Reading the Interface of a Minibinder for an ASCH Domain Protein

The target was an ASCH domain-containing protein from Alphaproteobacteria, possibly a single domain of a longer chain. The site took in its N-terminal segment, nearby loops and the edges of several helices.

Target sequence: MLIFTTPEIDAFWREACKATGIDPTMTHHAGTFAEPRKDVHVAFIDELAGMARDGQKRGTAHMQLHFEHEGIRMREAGDCWIVTTVAGTPLCVVRITNVAITPFIEVGEAFAASEGEGDLSVAHWRGAHLGYFKEQCDLWGHEWCDDAPVVCESFELVYRP

The starting design was a helical minibinder of 93 residues: AEQQKKNARKLIRAFMQDEEADEDEPFDEMVKALVISALQLGMSEEEIKEMLEEAFEEAAEELEEEGELTEEGKKRGERLLKRLLKKLEELAQ

Co-folded model of the target and the binder:
């Protein structure tokens, strides 16, 4: 993921909190659902952001190792996320409602559908995420295992301008 | 600044790895936005230039350690870095 800490982000957060009554001290970050990779295009990343703004995307998944390799805290229910484009343009605020660590092969149809991708099937979800996660494993020098822990985050749209 | 360098490194690395990443219009917008974001944080032109150069070096080192850095990929990354530095000069005036 790309993470942004700019004055534009700060202003967007303040306006979101004013509009919604969310406490401005609430734990939050601003960023994208994915990062550019050889098979992950910018237009797709920005499409995911737009899907969250439109209420179509209500979930996202990362390998548990992602948090270790990025040096970031695993998110918790209640945390806010300012969803951005790759350019760092804030589009909306979502709130994490649930975080579950699930073996990759056990990720179910309800969560796969919540990501809003393709035909919403778990088969499509697995195909897209297997490629992405295997490439991450290659970059980190980790062996891929089908039961690799996946952090499944569910969220709700709480603000858009 | 450290987060801006991480973002730049990831973009440069992606550009180095994928010939399709050189399909120009989306990357031109990202180049501009990355430079504008750094200026909005109050970074000086020299600070941004150093950050971008460090991000390039880090991206190249990562790919080299993985055995994934090709001559063509390195040239693509150098072209992206040149475009970033050129855009920085334009916006800093």
């Amino acid at each position: 993921m790309l993470i942004f800490t700019t004055p534009e982000i700060d202003a967007f957060w303040r306006e979101a909190c004013k509009a919604t009554g969310i406490d401005p001290t609430m734990t939050h970050h601003a960023g994208t659902f994915a990062e550019p990779r050889k098979d992950v295009h910018v237009a797709f990343i920005d499409e995911l952001a737009g899907m969250a703004r439109d209420g179509q995307k209500r979930g996202t998944a990362h390998m548990q190792l992602h948090f270790e390799h990025e040096g970031i805290r695993m998110r918790e229910a209640g945390d806010c996320w300012i969803v951005t484009t790759v350019a760092g343009t804030p589009l909306c605020v979502v709130r994490i409602t649930n975080v579950a660590i699930t073996p990759f092969i056990e990720v179910g149809e309800a969560f796969a559908a919540s990501e809003g991708e393709g035909d919403l099937s778990v088969a499509h979800w697995r195909g897209a995420h297997l490629g992405y996660f295997k490439e991450q494993c290659d970059l980190w020098g980790h062996e891929w295992c089908d039961d690799a822990p996946v952090v499944c985050e569910s969220f709700e749209l709480v603000y858009r301008p | 600044a450290e987060q801006q360098k991480k973002n730049a490194r990831k973009l440069i690395r992606a550009f180095m790895q994928d010939e399709e990443a050189d399909e120009d219009e989306p990357f031109d917008e990202m180049v501009k936005a990355l430079v504008i974001s750094a200026l909005q944080l109050g970074m000086s032109e020299e600070e941004i230039k150093e950050m971008l150069e460090e991000a390039f070096e880090e991206a190249a080192e990562e790919l080299e350690e993985e055995g994934e850095l090709t001559e063509e990929g390195k040239k693509r990354g150098e072209r992206l870095l040149k475009r970033l530095l050129k855009k920085l000069e334009e916006l800093a005036q």

Every structure and every effect on binding described here was computed, and none was measured.

In the starting model, Gln3, Asn7 and Lys10 on the binder's first helix lay along the target's N-terminus, while Ala14 and Gln17 met target Pro36 and Lys38. The second helix touched target Pro7, Val42, Val86 and Ala87, and the third reached Leu139. Each step was compared with the current lead, initially this starting design.

The first step, N7K/E66W, gave a far poorer predicted binder. Binder Asn7 had rested against target Leu2 and hydrogen-bonded to the backbone of Ile3, while binder Glu66 had leaned on target Leu139. The variant could not be placed reliably. A long lysine may be unable to reproduce the short amide's bond, but the bulky tryptophan arrived with it, so neither could be blamed alone.

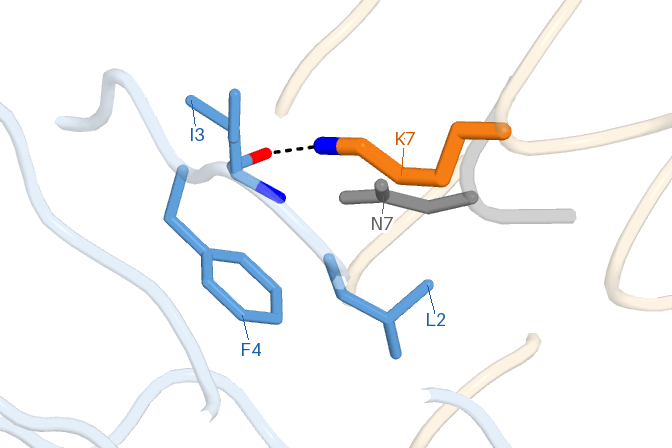
N7K is shown near target Leu2, Ile3 and Phe4, with the old side chain gray, the new one orange and target residues blue. In every panel, a dashed line is a polar contact in that particular model; some don't hold up in repeat predictions, and the text doesn't count them.

With K10R, predicted affinity decreased. Binder Lys10 had hydrogen-bonded to the backbone of target Met1, packed against Leu2 and Glu35, and formed salt bridges with Glu35 and Glu70. Arginine kept the charge and all of these interactions, so the contacts did not explain the loss.

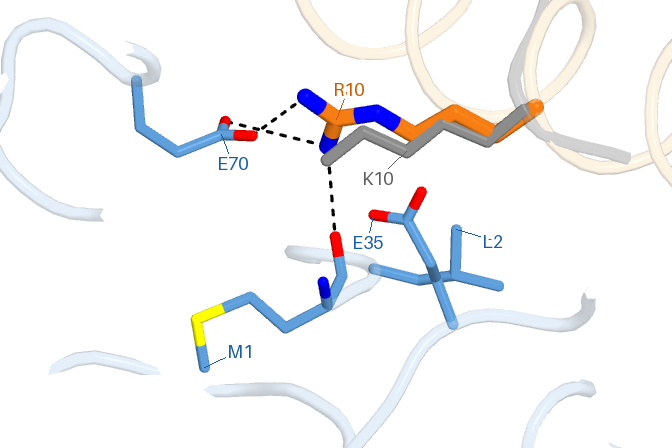
K10R is shown with target Met1, Leu2, Glu35 and Glu70.

D18N left predicted affinity essentially unchanged. Binder Asp18, in a loop, had only grazed target His41, and the neutral asparagine found no lasting partner. The charge at this peripheral position seemed to matter little.

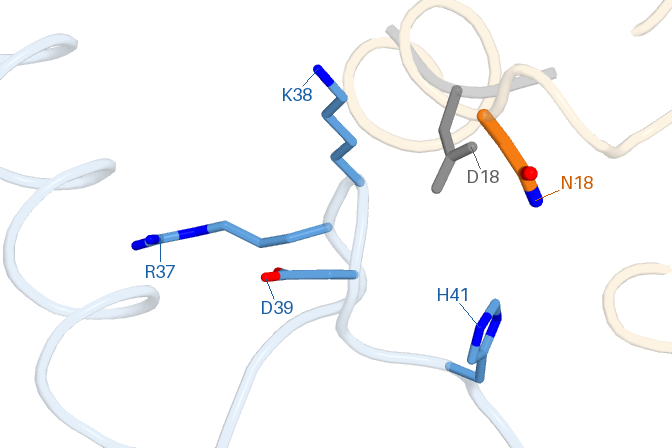
D18N is shown beside target Arg37, Lys38, Asp39 and His41.

Next came Q4S/N7D, and predicted affinity fell sharply, with the binding geometry left uncertain. Binder Gln4 had made no stable contact with the target, which made the loss of Asn7 the likelier cause, though the pair was not separated. Aspartate has nearly the shape of asparagine, but it is charged and its side chain cannot donate a hydrogen bond, either of which might spoil the fit against target Leu2 and Ile3.

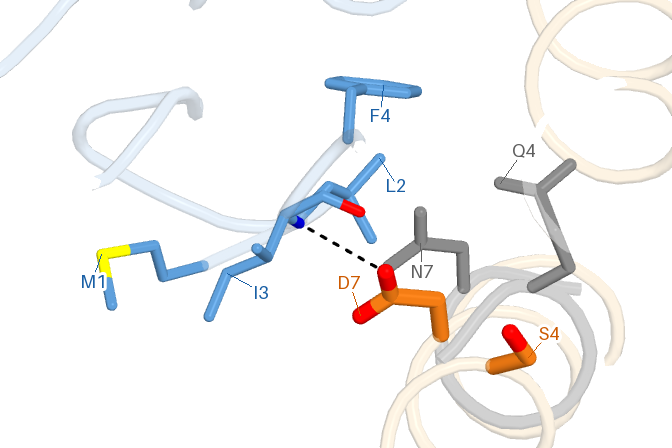
Q4S/N7D is shown against target Met1, Leu2, Ile3 and Phe4.

N7F on its own also produced a much poorer predicted binder, again without a dependable placement. Phenylalanine adds bulk and cannot hydrogen-bond to the backbone of target Ile3. This step isolated the position, and together with the lysine and aspartate variants it suggested a need for a small, neutral, polar side chain.

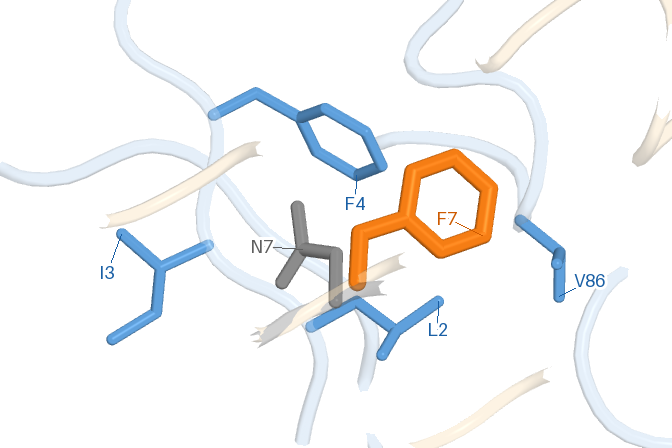
N7F, laid onto the earlier design's pose, is shown near target Leu2, Ile3, Phe4 and Val86.

K10Q brought a large decrease in predicted affinity, and the model settled on no clear arrangement. Glutamine could not supply the lysine's salt bridges to target Glu35 and Glu70, and it offered little hydrophobic surface for Leu2 in exchange. Charge alone could not be the whole story, however, since arginine had kept it and still lost ground.

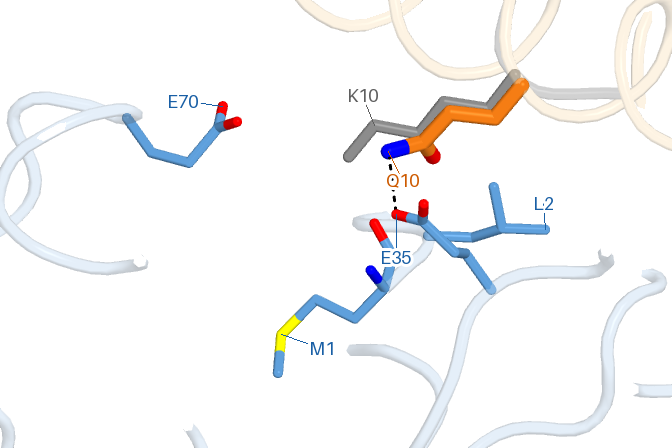
K10Q is shown with target Met1, Leu2, Glu35 and Glu70.

L41M made no appreciable difference to predicted affinity. Leu41, on the binder's second helix, had brushed target Thr5, Thr6 and Pro7. The more flexible methionine packed against Thr5, but that closer nonpolar contact brought no evident benefit.

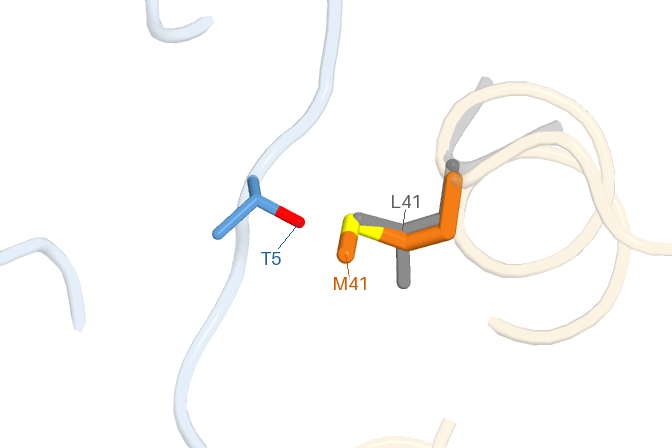
L41M is shown beside target Thr5, with the old binder laid onto the new pose.

After Q17D, predicted affinity held level. Binder Gln17 had rested against target Lys38, and aspartate did the same. A negative charge beside a lysine might look attractive, but no salt bridge appeared in the model.

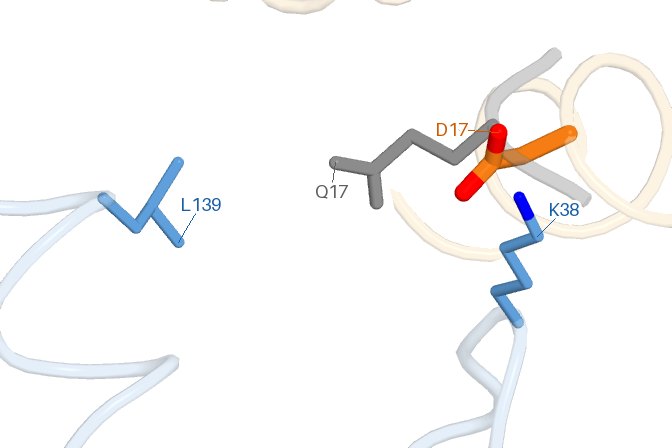
Q17D is shown with target Lys38 and Leu139.

L41V gave a comparable predicted binder. The shorter valine kept only a glancing touch on target Thr5. With leucine, methionine and valine faring alike, the size of a hydrophobic side chain at this position appeared unimportant.

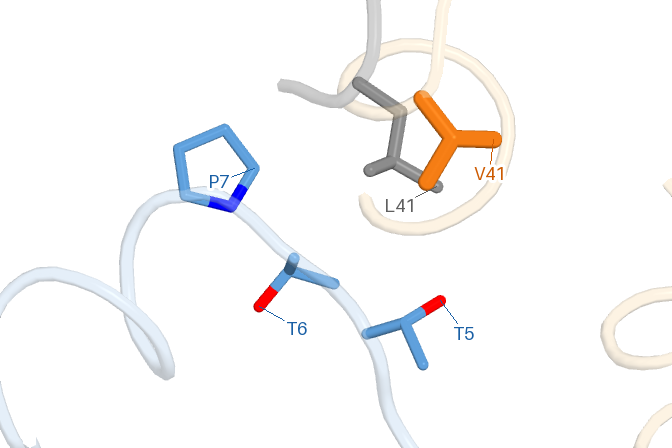
L41V is shown near target Thr5, Thr6 and Pro7.

K10F yielded a poorer predicted binder, whose position on the target was uncertain. The aromatic ring could make neither the lysine's hydrogen bond to target Met1 nor its salt bridges. The drop was smaller than with glutamine, perhaps because a nonpolar group partly suited the neighboring target Leu2, although no trustworthy structure supported that idea.

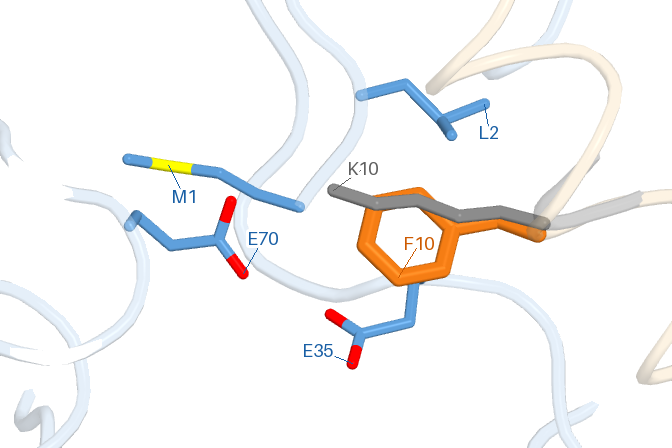
K10F is shown among target Met1, Leu2, Glu35 and Glu70.

With L11N, predicted affinity decreased steeply and no reliable complex emerged. Binder Leu11 had no persistent contact with the target, so lost contacts could not account for this. It may have helped to hold the binder's helices together, a job for which polar asparagine is poorly suited. The starting design was still the current lead.

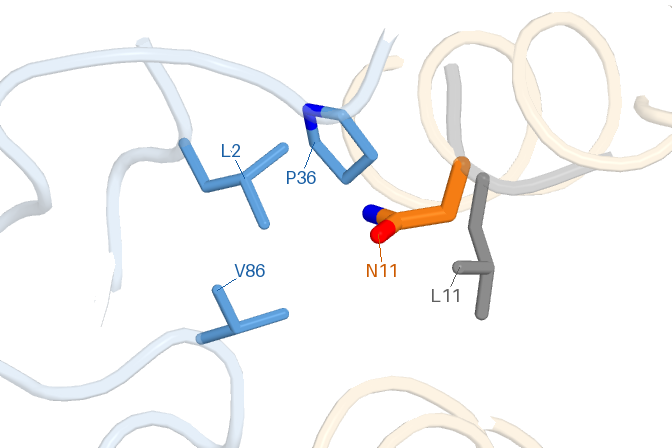
L11N, laid onto the earlier design's pose, is shown near target Leu2, Pro36 and Val86.

K10I/L41E increased predicted affinity, and the pair was carried forward in a new lead. Binder Ile10 gave up the lysine's hydrogen bond and salt bridges, but kept the packing against target Leu2 and Glu35 and extended it to Pro36. Binder Glu41 replaced leucine's faint touch with a hydrogen bond to target Thr5.

The binder also shifted on the target. Its Gln4 now hydrogen-bonded to the backbone of target Ile3, and its Lys6 formed a salt bridge with Glu70, a former partner of Lys10. Binder Glu29 came against target Ala87, while binder Met30 and Ala33 lost their contacts with Val42 and Ala87, respectively. A compact hydrophobe between the target's leucine and proline, and a hydrogen-bond acceptor beside its threonine, both made chemical sense. Neither substitution was tried alone, so the credit belonged to the pair.

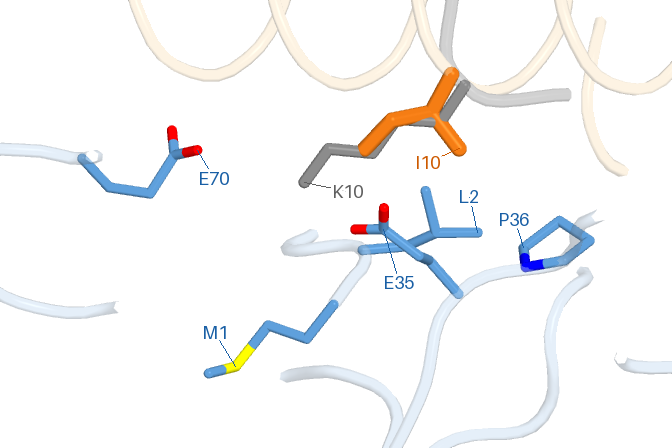
K10I is shown with target Met1, Leu2, Glu35, Pro36 and Glu70.

On this new lead, K6R left predicted affinity about where it was. Arginine retained the lysine's packing and salt bridge with target Glu70 but lost its hydrogen bond to that residue's backbone. Elsewhere, binder Arg13 paired with target Glu35 and binder Glu29 left Ala87. These changes may have balanced out, and Lys6 stayed.

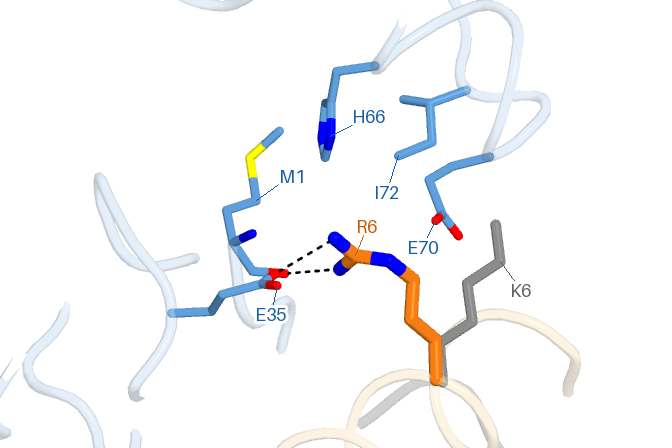
K6R is shown near target Met1, Glu35, His66, Glu70 and Ile72.

Q40N made a better predicted binder and became the current lead. Binder Gln40 had been hydrogen-bonding to the backbone of target Thr5 and to Asp10, while lying against Thr6 and Pro7. Asparagine, one carbon shorter, preserved those bonds and the Pro7 contact but packed against Thr5 in place of Thr6. Binder Glu41 gained packing on Thr5 too. The shorter amide probably let the second helix sit more snugly, with less flexibility to give up on binding.

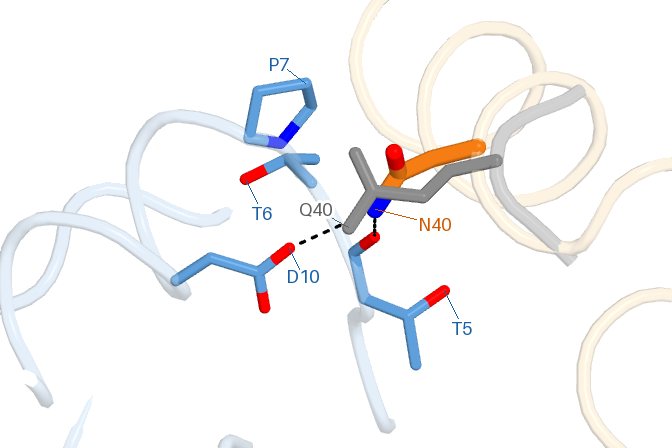
Q40N is shown with target Thr5, Thr6, Pro7 and Asp10.

Predicted affinity increased again with E66R, which was also kept. In the current lead, Glu66 on the binder's third helix had only skimmed target Asp138 and Leu139. Arginine formed a salt bridge with target Glu135 and packed against Leu139, and binder Arg13 gained a salt bridge with target Glu35. Reversing the charge plausibly suited this acidic helix, while arginine's long aliphatic stem could rest on the leucine.

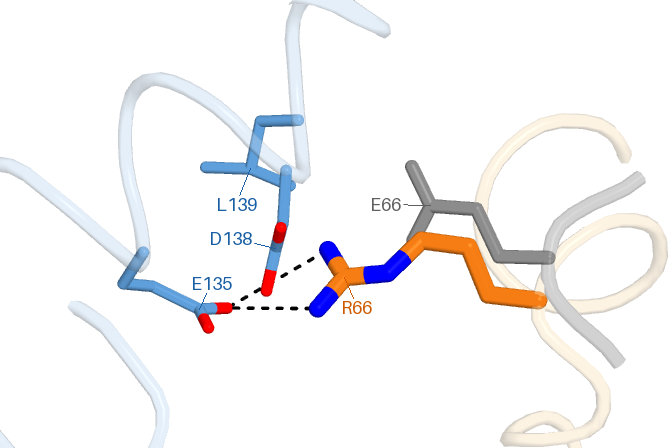
E66R is shown beside target Glu135, Asp138 and Leu139.

K6R, tried on this updated lead, again left predicted affinity much the same. Arginine kept the salt bridge to target Glu70 and added packing against Ile72, but lost the hydrogen bond to the Glu70 backbone. Either positive side chain seemed adequate, and the lysine remained.

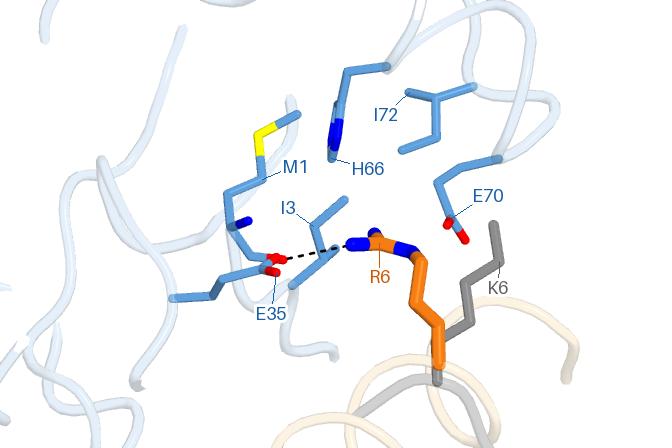
K6R is shown with target Met1, Ile3, Glu35, His66, Glu70 and Ile72.

E29R/I36L gave a similar predicted binder and was not adopted. Binder residue 29 hardly reached target Ala87 with either charge, and leucine at binder position 36 lay against target Thr6 just as isoleucine had. Binder Pro26 lost its contact with target Val42 at no apparent net cost.

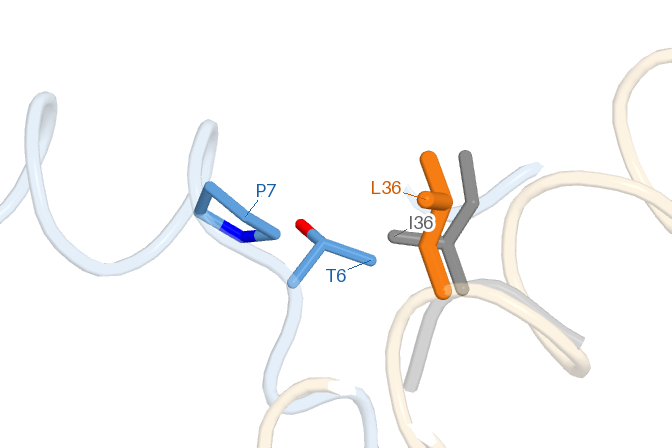
I36L is shown next to target Thr6 and Pro7.

The best design overall therefore carried K10I/Q40N/L41E/E66R. It was a far better predicted binder than the starting design, and its interface was modelled with confidence.

Final sequence: AEQQKKNARILIRAFMQDEEADEDEPFDEMVKALVISALNEGMSEEEIKEMLEEAFEEAAEELEERGELTEEGKKRGERLLKRLLKKLEELAQ

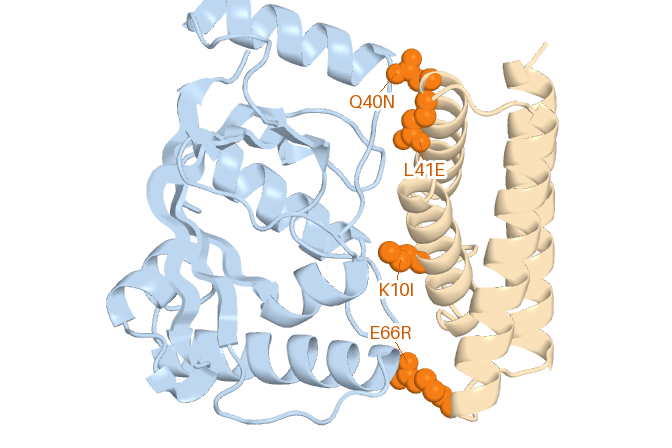
The whole final complex is shown with the target pale blue, the binder pale orange and the side chains that differ from the start as orange spheres.

So what did this target want? Above all, the predictions favored a binder that gripped its N-terminal segment with short or neutral polar groups. On the first helix, Asn7 and Gln4 hydrogen-bonded to the backbone of target Ile3. On the second, Ser37 and Asn40 bonded to the backbone of target Thr5, with Asn40 also reaching Asp10 and outperforming the longer glutamine. An acceptor for Thr5 at binder position 41 and a compact hydrophobe against Leu2 and Pro36 at binder position 10 were favored as a pair.

Around that center, the models placed positive side chains against the target's acids: lysine or arginine at binder position 6 for Glu70, Arg13 for Glu35 despite the nearby target Arg37, and Arg66 for Glu135. Binder Ala14, Pro26, Met30, Ala33 and Ile36 supplied nonpolar packing.

The predictions argued against an aromatic ring at binder position 7 and probably against a charge there, against glutamine, phenylalanine or arginine at position 10, and against trading Leu11 for a polar residue such as asparagine. The changes tried at binder positions 17, 18, 29 and 36, like the hydrophobic swaps at 41, offered no predicted gain.